Mutations in a nanobody modeled against a glycosyltransferase family 2 protein

The target was a glycosyltransferase family 2 protein from an uncultured Oscillibacter sp., possibly a single domain of it: MISVIMLTYNRERLVSRAIESILNQTYRDFEFLIVDNGSTDKSGKIADTYAKQDARIRVIHRERGNIGAGRNTGLDAARGAYITFLDDDDWVEPDFLAFLWKMLEGSGADISICGTLGTIL

The starting nanobody, numbered sequentially rather than by an antibody scheme, was: DVQLVESGGGVVQPGGSLRLSCVASGYTSSINSYGWYRQAPGKEREKVAHIFSLGTTAYADSAKGRFTISRDESKNTVYLQMNSLRPEDTAAYYCRAVAPRYGASYWGQGTLVTVSS

Co-folded model of the target and the binder:
Amino acid sequence: MISVIMLTYNRERLVSRAIESILNQTYRDFEFLIVDNGSTDKSGKIADTYAKQDARIRVIHRERGNIGAGRNTGLDAARGAYITFLDDDDWVEPDFLAFLWKMLEGSGADISICGTLGTIL
Amino acid sequence: DVQLVESGGGVVQPGGSLRLSCVASGYTSSINSYGWYRQAPGKEREKVAHIFSLGTTAYADSAKGRFTISRDESKNTVYLQMNSLRPEDTAAYYCRAVAPRYGASYWGQGTLVTVSS
């Protein structure tokens, strides 16, 4: 299982495409942890709406802090053997997690790798 | 199970417009979303635009403000309206259908777009 962690803060216009790109993944064995870092716009509510529709999504609301604190909140809650991060203003290919899983499986590494997107894997 | 047929490619001058169409057939109830990709000679295939099941759209930076993805669910068709075309938009354009519940995606054969004076 892969844990996808997304920290979001005041991204109400973009967070939906980020979330839907994860729900669109061809690799199905994932959890999606959305950490709302004290948003004052609709970002947290949008995330909650998606979580009601898909049980793989968990939303954690926290007081605003730095990026590291928000990511640690997600890491503490993560249950997956492998971790990846997604920015709340980005979107990923449908085979992003499948590619990641294939590389991890082939390497034999325990990757709690961190969110070096697109270049490390 | 799913077949995709693209159309609407051709030769156009810089600044021109084209509308690409992609018709899905077969087990189309499995399709959740559609995307458009392109591959220029000697380059890797790259994402252009995507339309998700709830209608949210996403675009590559090179397409923003010039291209519009849309779909007509009643016709199982997805469109790419391409405006203000530039020579660097010259590529083979591919439609992709994504069926995440089946761990699958499908590709069309491509339609060629040439932008030249």

All structures and effects on binding were computed, and none has been checked by experiment.

Design 1 changed L to W at position 54 in the binder's CDR2, where leucine lay against target E20. This was expected to hurt binding severely. No reliable binding arrangement emerged, perhaps because the indole was too large for the site.

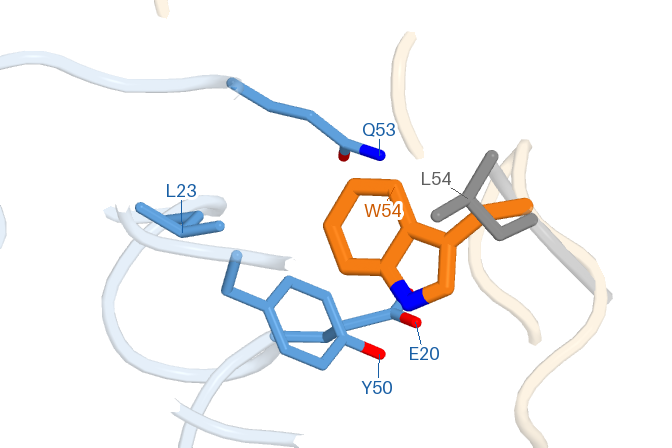
L to W at position 54, overlaid on the earlier pose near target E20, L23, Y50 and Q53, with the old side chain gray, the new one orange and target residues blue. Dashes in these pictures mark polar contacts in a single prediction; the text counts only contacts that most of the models share.

Design 2 changed H to Y at position 50, L to F at position 54 and T to N at position 56, all in CDR2. H50 had hydrogen-bonded to target N24 and touched W91, L54 had touched E20, and T56 had hydrogen-bonded to E20 while resting on S16 and R17. Together the mutations were expected to help, and this became the running best. F54 reached target Y50 and Q53 and added a backbone hydrogen bond to E20. N56 kept its E20 bond, while binder Y50 traded the N24 bond for contact with P94. Broader packing at position 54 may have outweighed the losses, which included the salt bridge from binder R96 to target E93.

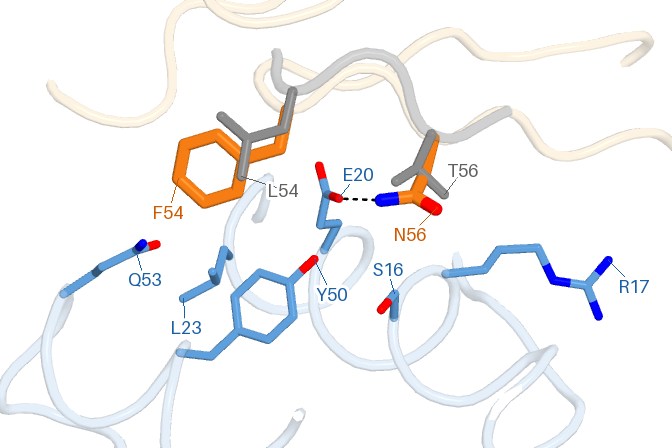
T to N at position 56 and L to F at position 54, near target S16, R17, E20 and Y50.

Design 3 changed F to R at position 54, G to N at position 103 and A to V at position 104. F54 had covered target E20, Y50 and Q53; in CDR3, G103 had grazed T26 and R28, and A104 had grazed T26. The combination was expected to hurt greatly, and the complex could not be modeled reliably. Losing the ring or crowding the target loop could have been responsible.

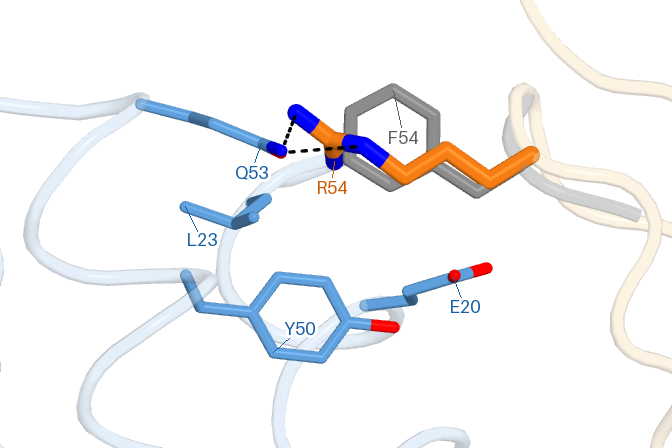
F to R at position 54, near target E20, Y50 and Q53.

Design 4 changed F to L at position 54, N to S at position 56 and R to Y at position 101. Besides the F54 packing, the old residues had supplied hydrogen bonds from N56 to target E20 and from the R101 backbone to target R28. The set was expected to hurt. S56 still bonded to E20, but L54 missed Q53 and Y101 merely rested on R28, and either loss may have contributed.

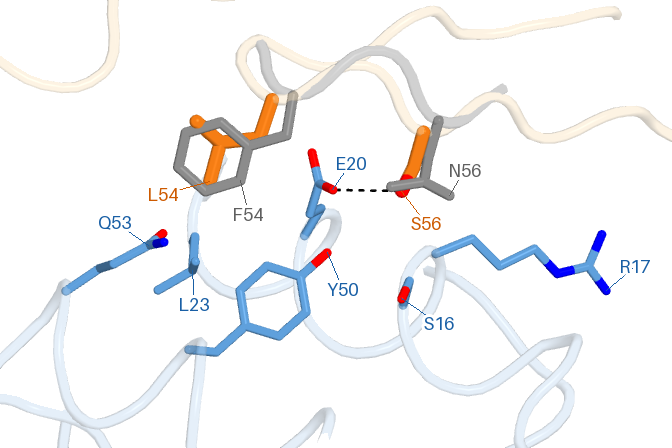
N to S at position 56 and F to L at position 54, near target R17, E20, Y50 and Q53.

Design 5 changed R to K at position 96 and R to D at position 101, both in CDR3. R96 had formed a salt bridge with target D95 and lain against P94, while R101 had its backbone bond to R28. Binding was expected to suffer badly, and no dependable pose was found. Lysine may have substituted poorly for arginine's broad guanidinium group, or aspartate may have suited the acidic surface poorly.

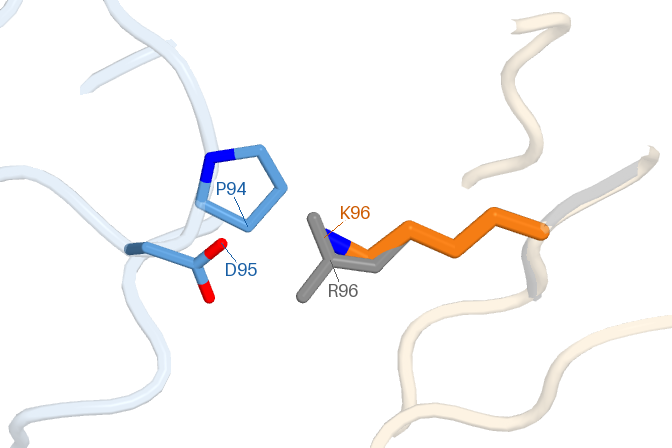
R to K at position 96, overlaid on the earlier pose beside target P94 and D95.

Design 6 changed S to D at position 105, a CDR3 residue with no consistent target contact. This mutation alone was expected to hurt greatly, leaving the binder's placement uncertain. The contacts did not explain why, though added negative charge might disfavor an acidic partner.

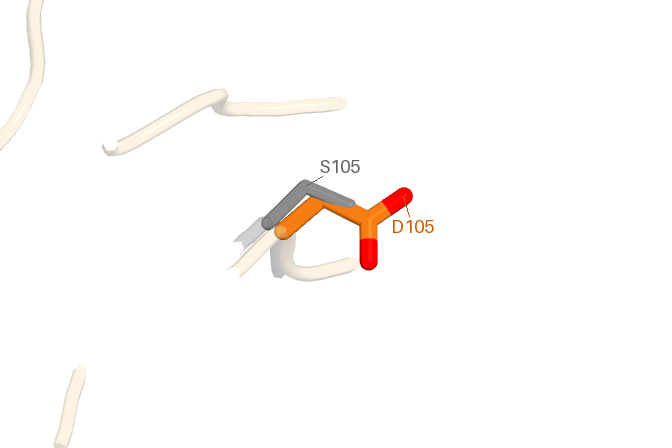
S to D at position 105, with no target residue close enough to show.

Design 7 changed F to V at position 54 and A to P at position 58. F54 had spanned target E20, Y50 and Q53, and A58 had sat against R17 and W91. The pair was expected to hurt substantially and gave no trustworthy complex. Valine may have been too short, or proline may have distorted the CDR2 backbone.

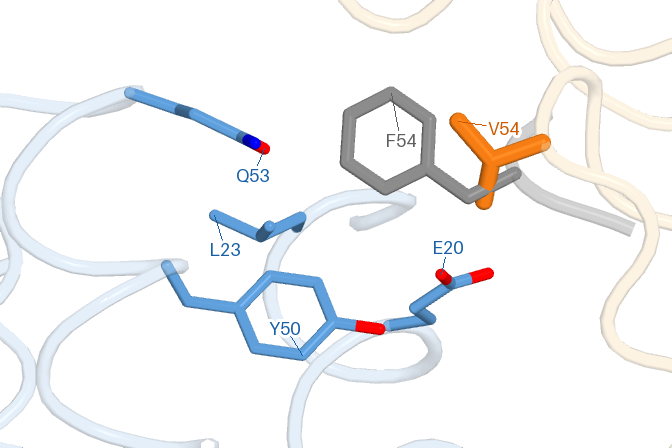
F to V at position 54, near target E20, Y50 and Q53.

Design 8 changed Y to H at position 50, F to L at position 54 and G to S at position 103. Binder Y50 had touched target W91 and P94, F54 had reached from E20 to Q53, and G103 had brushed T26 and R28. These mutations were expected to hurt markedly. H50 regained its N24 hydrogen bond and S103 bonded to the T26 backbone, but L54 lost Q53 and binder R101 lost its R28 bond. The new bonds apparently did not compensate.

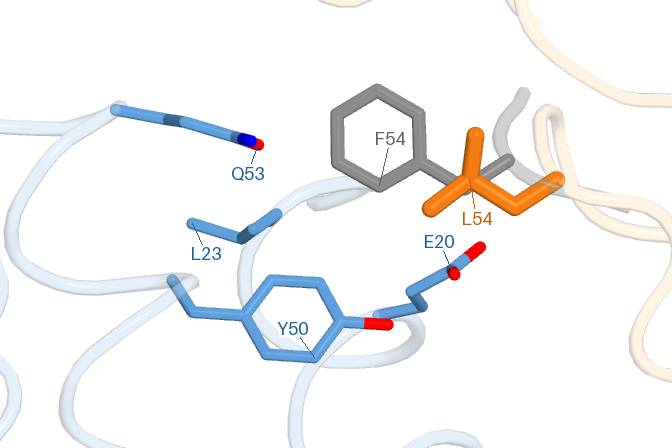
F to L at position 54, near target E20, Y50 and Q53.

Design 9 changed R to K at position 101, whose backbone had bonded to target R28. Binding was expected to stay about the same, and the running best was retained. K101 kept the bond, as would be reasonable for a main-chain interaction, and also preserved the charge.

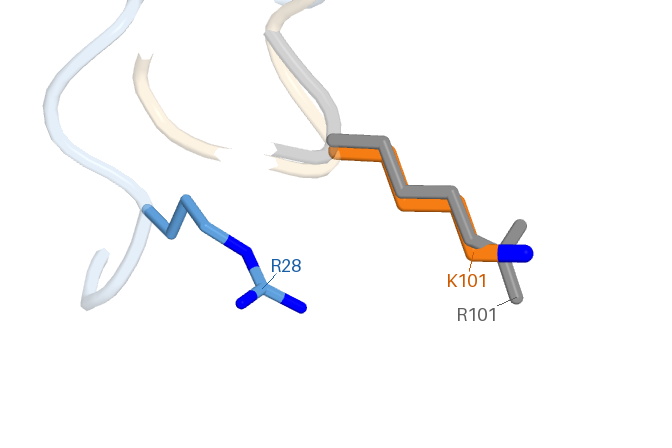
R to K at position 101, beside target R28.

Design 10 changed S to N at position 33, F to Y at position 54 and Y to F at position 59. S33 in CDR1 had hydrogen-bonded to target N24, F54 had lain on E20, Y50 and Q53, and Y59 had skimmed W91. Although conservative, the mutations were expected to hurt severely. No reliable pose remained to show why; a longer residue at 33 or a hydroxyl at 54 might not have fitted.

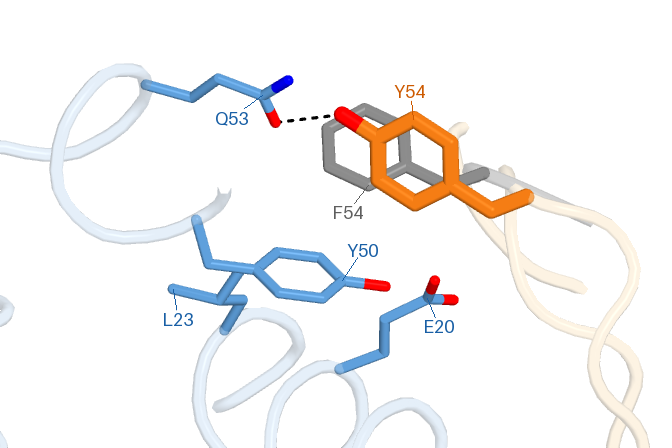
F to Y at position 54, near target E20, Y50 and Q53.

Design 11 changed G to Q at position 55, A to V at position 58 and R to W at position 101. G55 had lacked lasting contacts, A58 had touched target R17 and W91, and R101 had bonded to R28. The combination was expected to hurt. Q55 stayed clear of the target and V58 kept alanine's partners, while W101 only brushed R28. The lost bond or positive charge may have mattered.

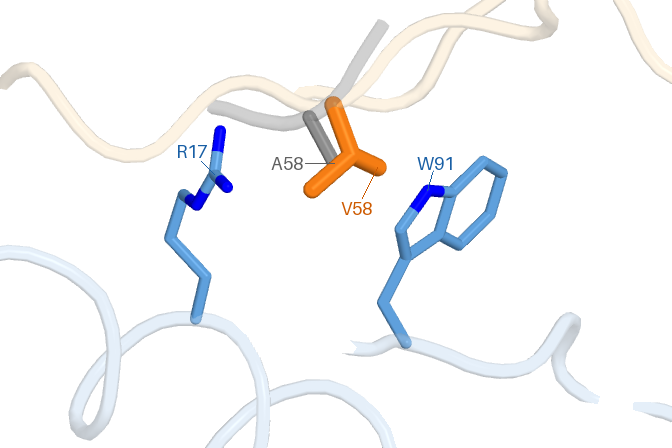
A to V at position 58, beside target R17 and W91.

Design 12 changed R to G at position 96, removing the side chain that met target P94 and D95. This was expected to hurt greatly, and no credible complex was obtained. The result suggested that the salt bridge and packing anchored CDR3, though glycine could also have loosened the loop.

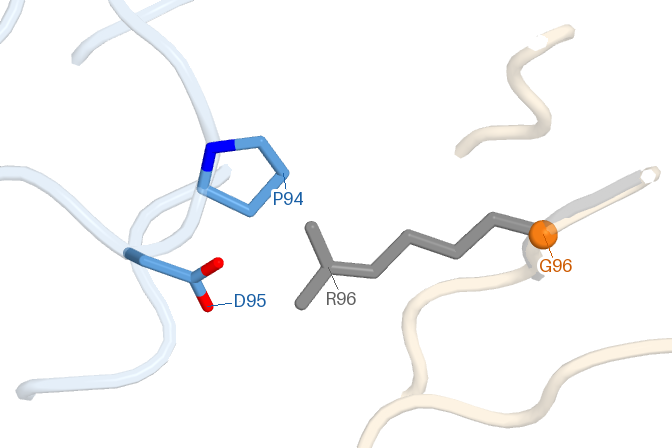
R to G at position 96, overlaid on the earlier pose beside target P94 and D95.

Design 13 changed F to V at position 52 and G to D at position 103. F52 had lain along target helix residues E20, S21 and N24, and G103 had been just within reach of T26 and R28. The pair was expected to hurt badly, with the pose left unresolved. Lost aromatic packing and added negative charge were both plausible causes.

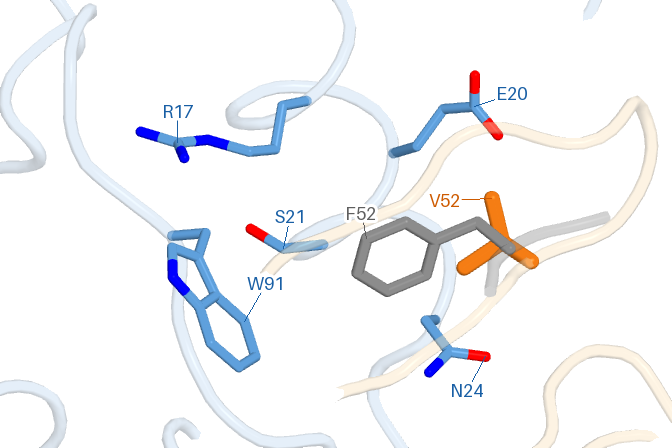
F to V at position 52, overlaid on the earlier pose near target E20, S21 and N24.

Design 14 changed F to I at position 54, V to S at position 98 and G to D at position 103. F54 had covered target E20, Y50 and Q53, V98 had touched N24 and P94, and G103 had skirted T26 and R28. A large loss of binding was expected, and modeling settled on no clear arrangement. Reduced nonpolar packing may have contributed, as may the aspartate.

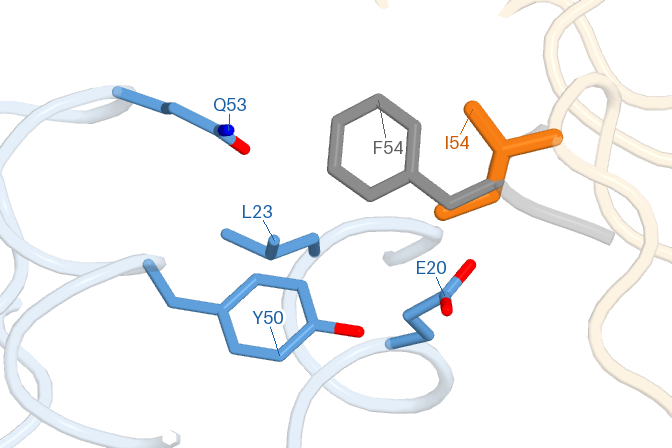
F to I at position 54, overlaid on the earlier pose near target E20, Y50 and Q53.

Design 15 changed Y to H at position 50 and N to T at position 56, restoring the starting residues. Binder Y50 had rested on target W91 and P94, and N56 had bonded to E20. The pair was expected to help and became the running best. H50 again bonded to N24, and T56 touched S16 and R17 while keeping the E20 bond. Framework residues Y37 and K47 recovered contact with E93 and the W91 backbone, respectively, and binder K64 no longer lay near like-charged R17. These gains probably outweighed the lost R101 bond. Only F54 now differed from the start, identifying it as the useful mutation in design 2.

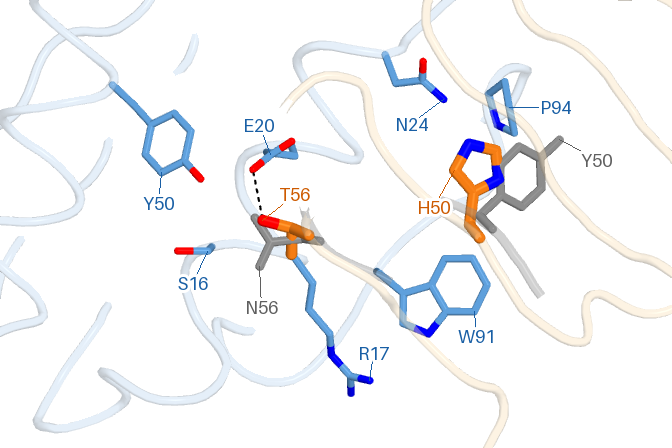
N to T at position 56 and Y to H at position 50, near target S16, R17, E20, N24, W91 and P94.

Design 16 changed Y to I at position 59 in CDR2, where tyrosine had lightly touched target R17 and W91. The mutation was expected to help, giving a new running best. I59 remained equally peripheral, while binder F52 gained contact with R17 and P100 lost its backbone bond to R28. The benefit may have been indirect, through a small shift of CDR2.

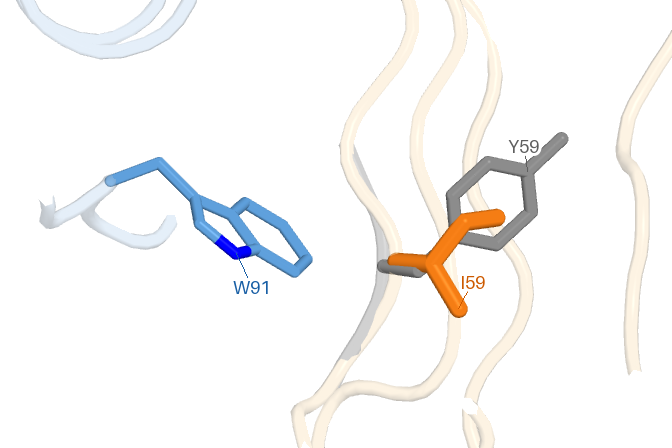
Y to I at position 59, near target W91.

Design 17 changed F to L at position 54, where the ring had lain against target E20 and Y50. This was expected to hurt greatly. L54 touched only E20, suggesting that phenylalanine's value lay partly in its fit against the target tyrosine.

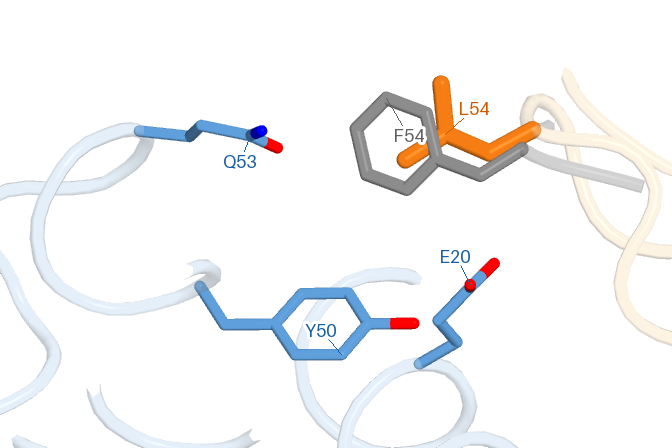
F to L at position 54, near target E20, Y50 and Q53.

Design 16 was the best overall, carrying L to F at position 54 and Y to I at position 59. It was expected to bind far better than the start, with moderate confidence in its modeled interface. Its sequence was: DVQLVESGGGVVQPGGSLRLSCVASGYTSSINSYGWYRQAPGKEREKVAHIFSFGTTAIADSAKGRFTISRDESKNTVYLQMNSLRPEDTAAYYCRAVAPRYGASYWGQGTLVTVSS

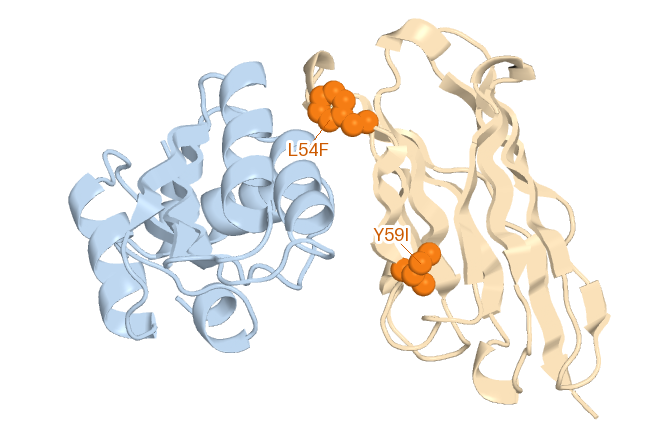
The final complex, with the target pale blue, the binder pale orange and side chains differing from the start as orange spheres.

The predictions favored a binder with phenylalanine at position 54, against target E20 and Y50, and arginine at position 96, against P94 and D95. They also favored H50 with T56, hydrogen-bonding to target N24 and E20, and isoleucine over tyrosine at position 59. The remaining interface, never tested by single mutations, placed aromatic F52 along the target helix, small polar S33 and nonpolar V98 and P100 around N24, small A58 against R17 and W91, and Y37 and K47 by the loop bearing W91 and E93.

The predictions disfavored leucine or tryptophan at position 54, glycine at 96 and aspartate at 105. Every design that replaced F54 or G103, or added an aspartate to CDR3, was expected to hurt, although most of these carried several mutations and did not isolate a cause.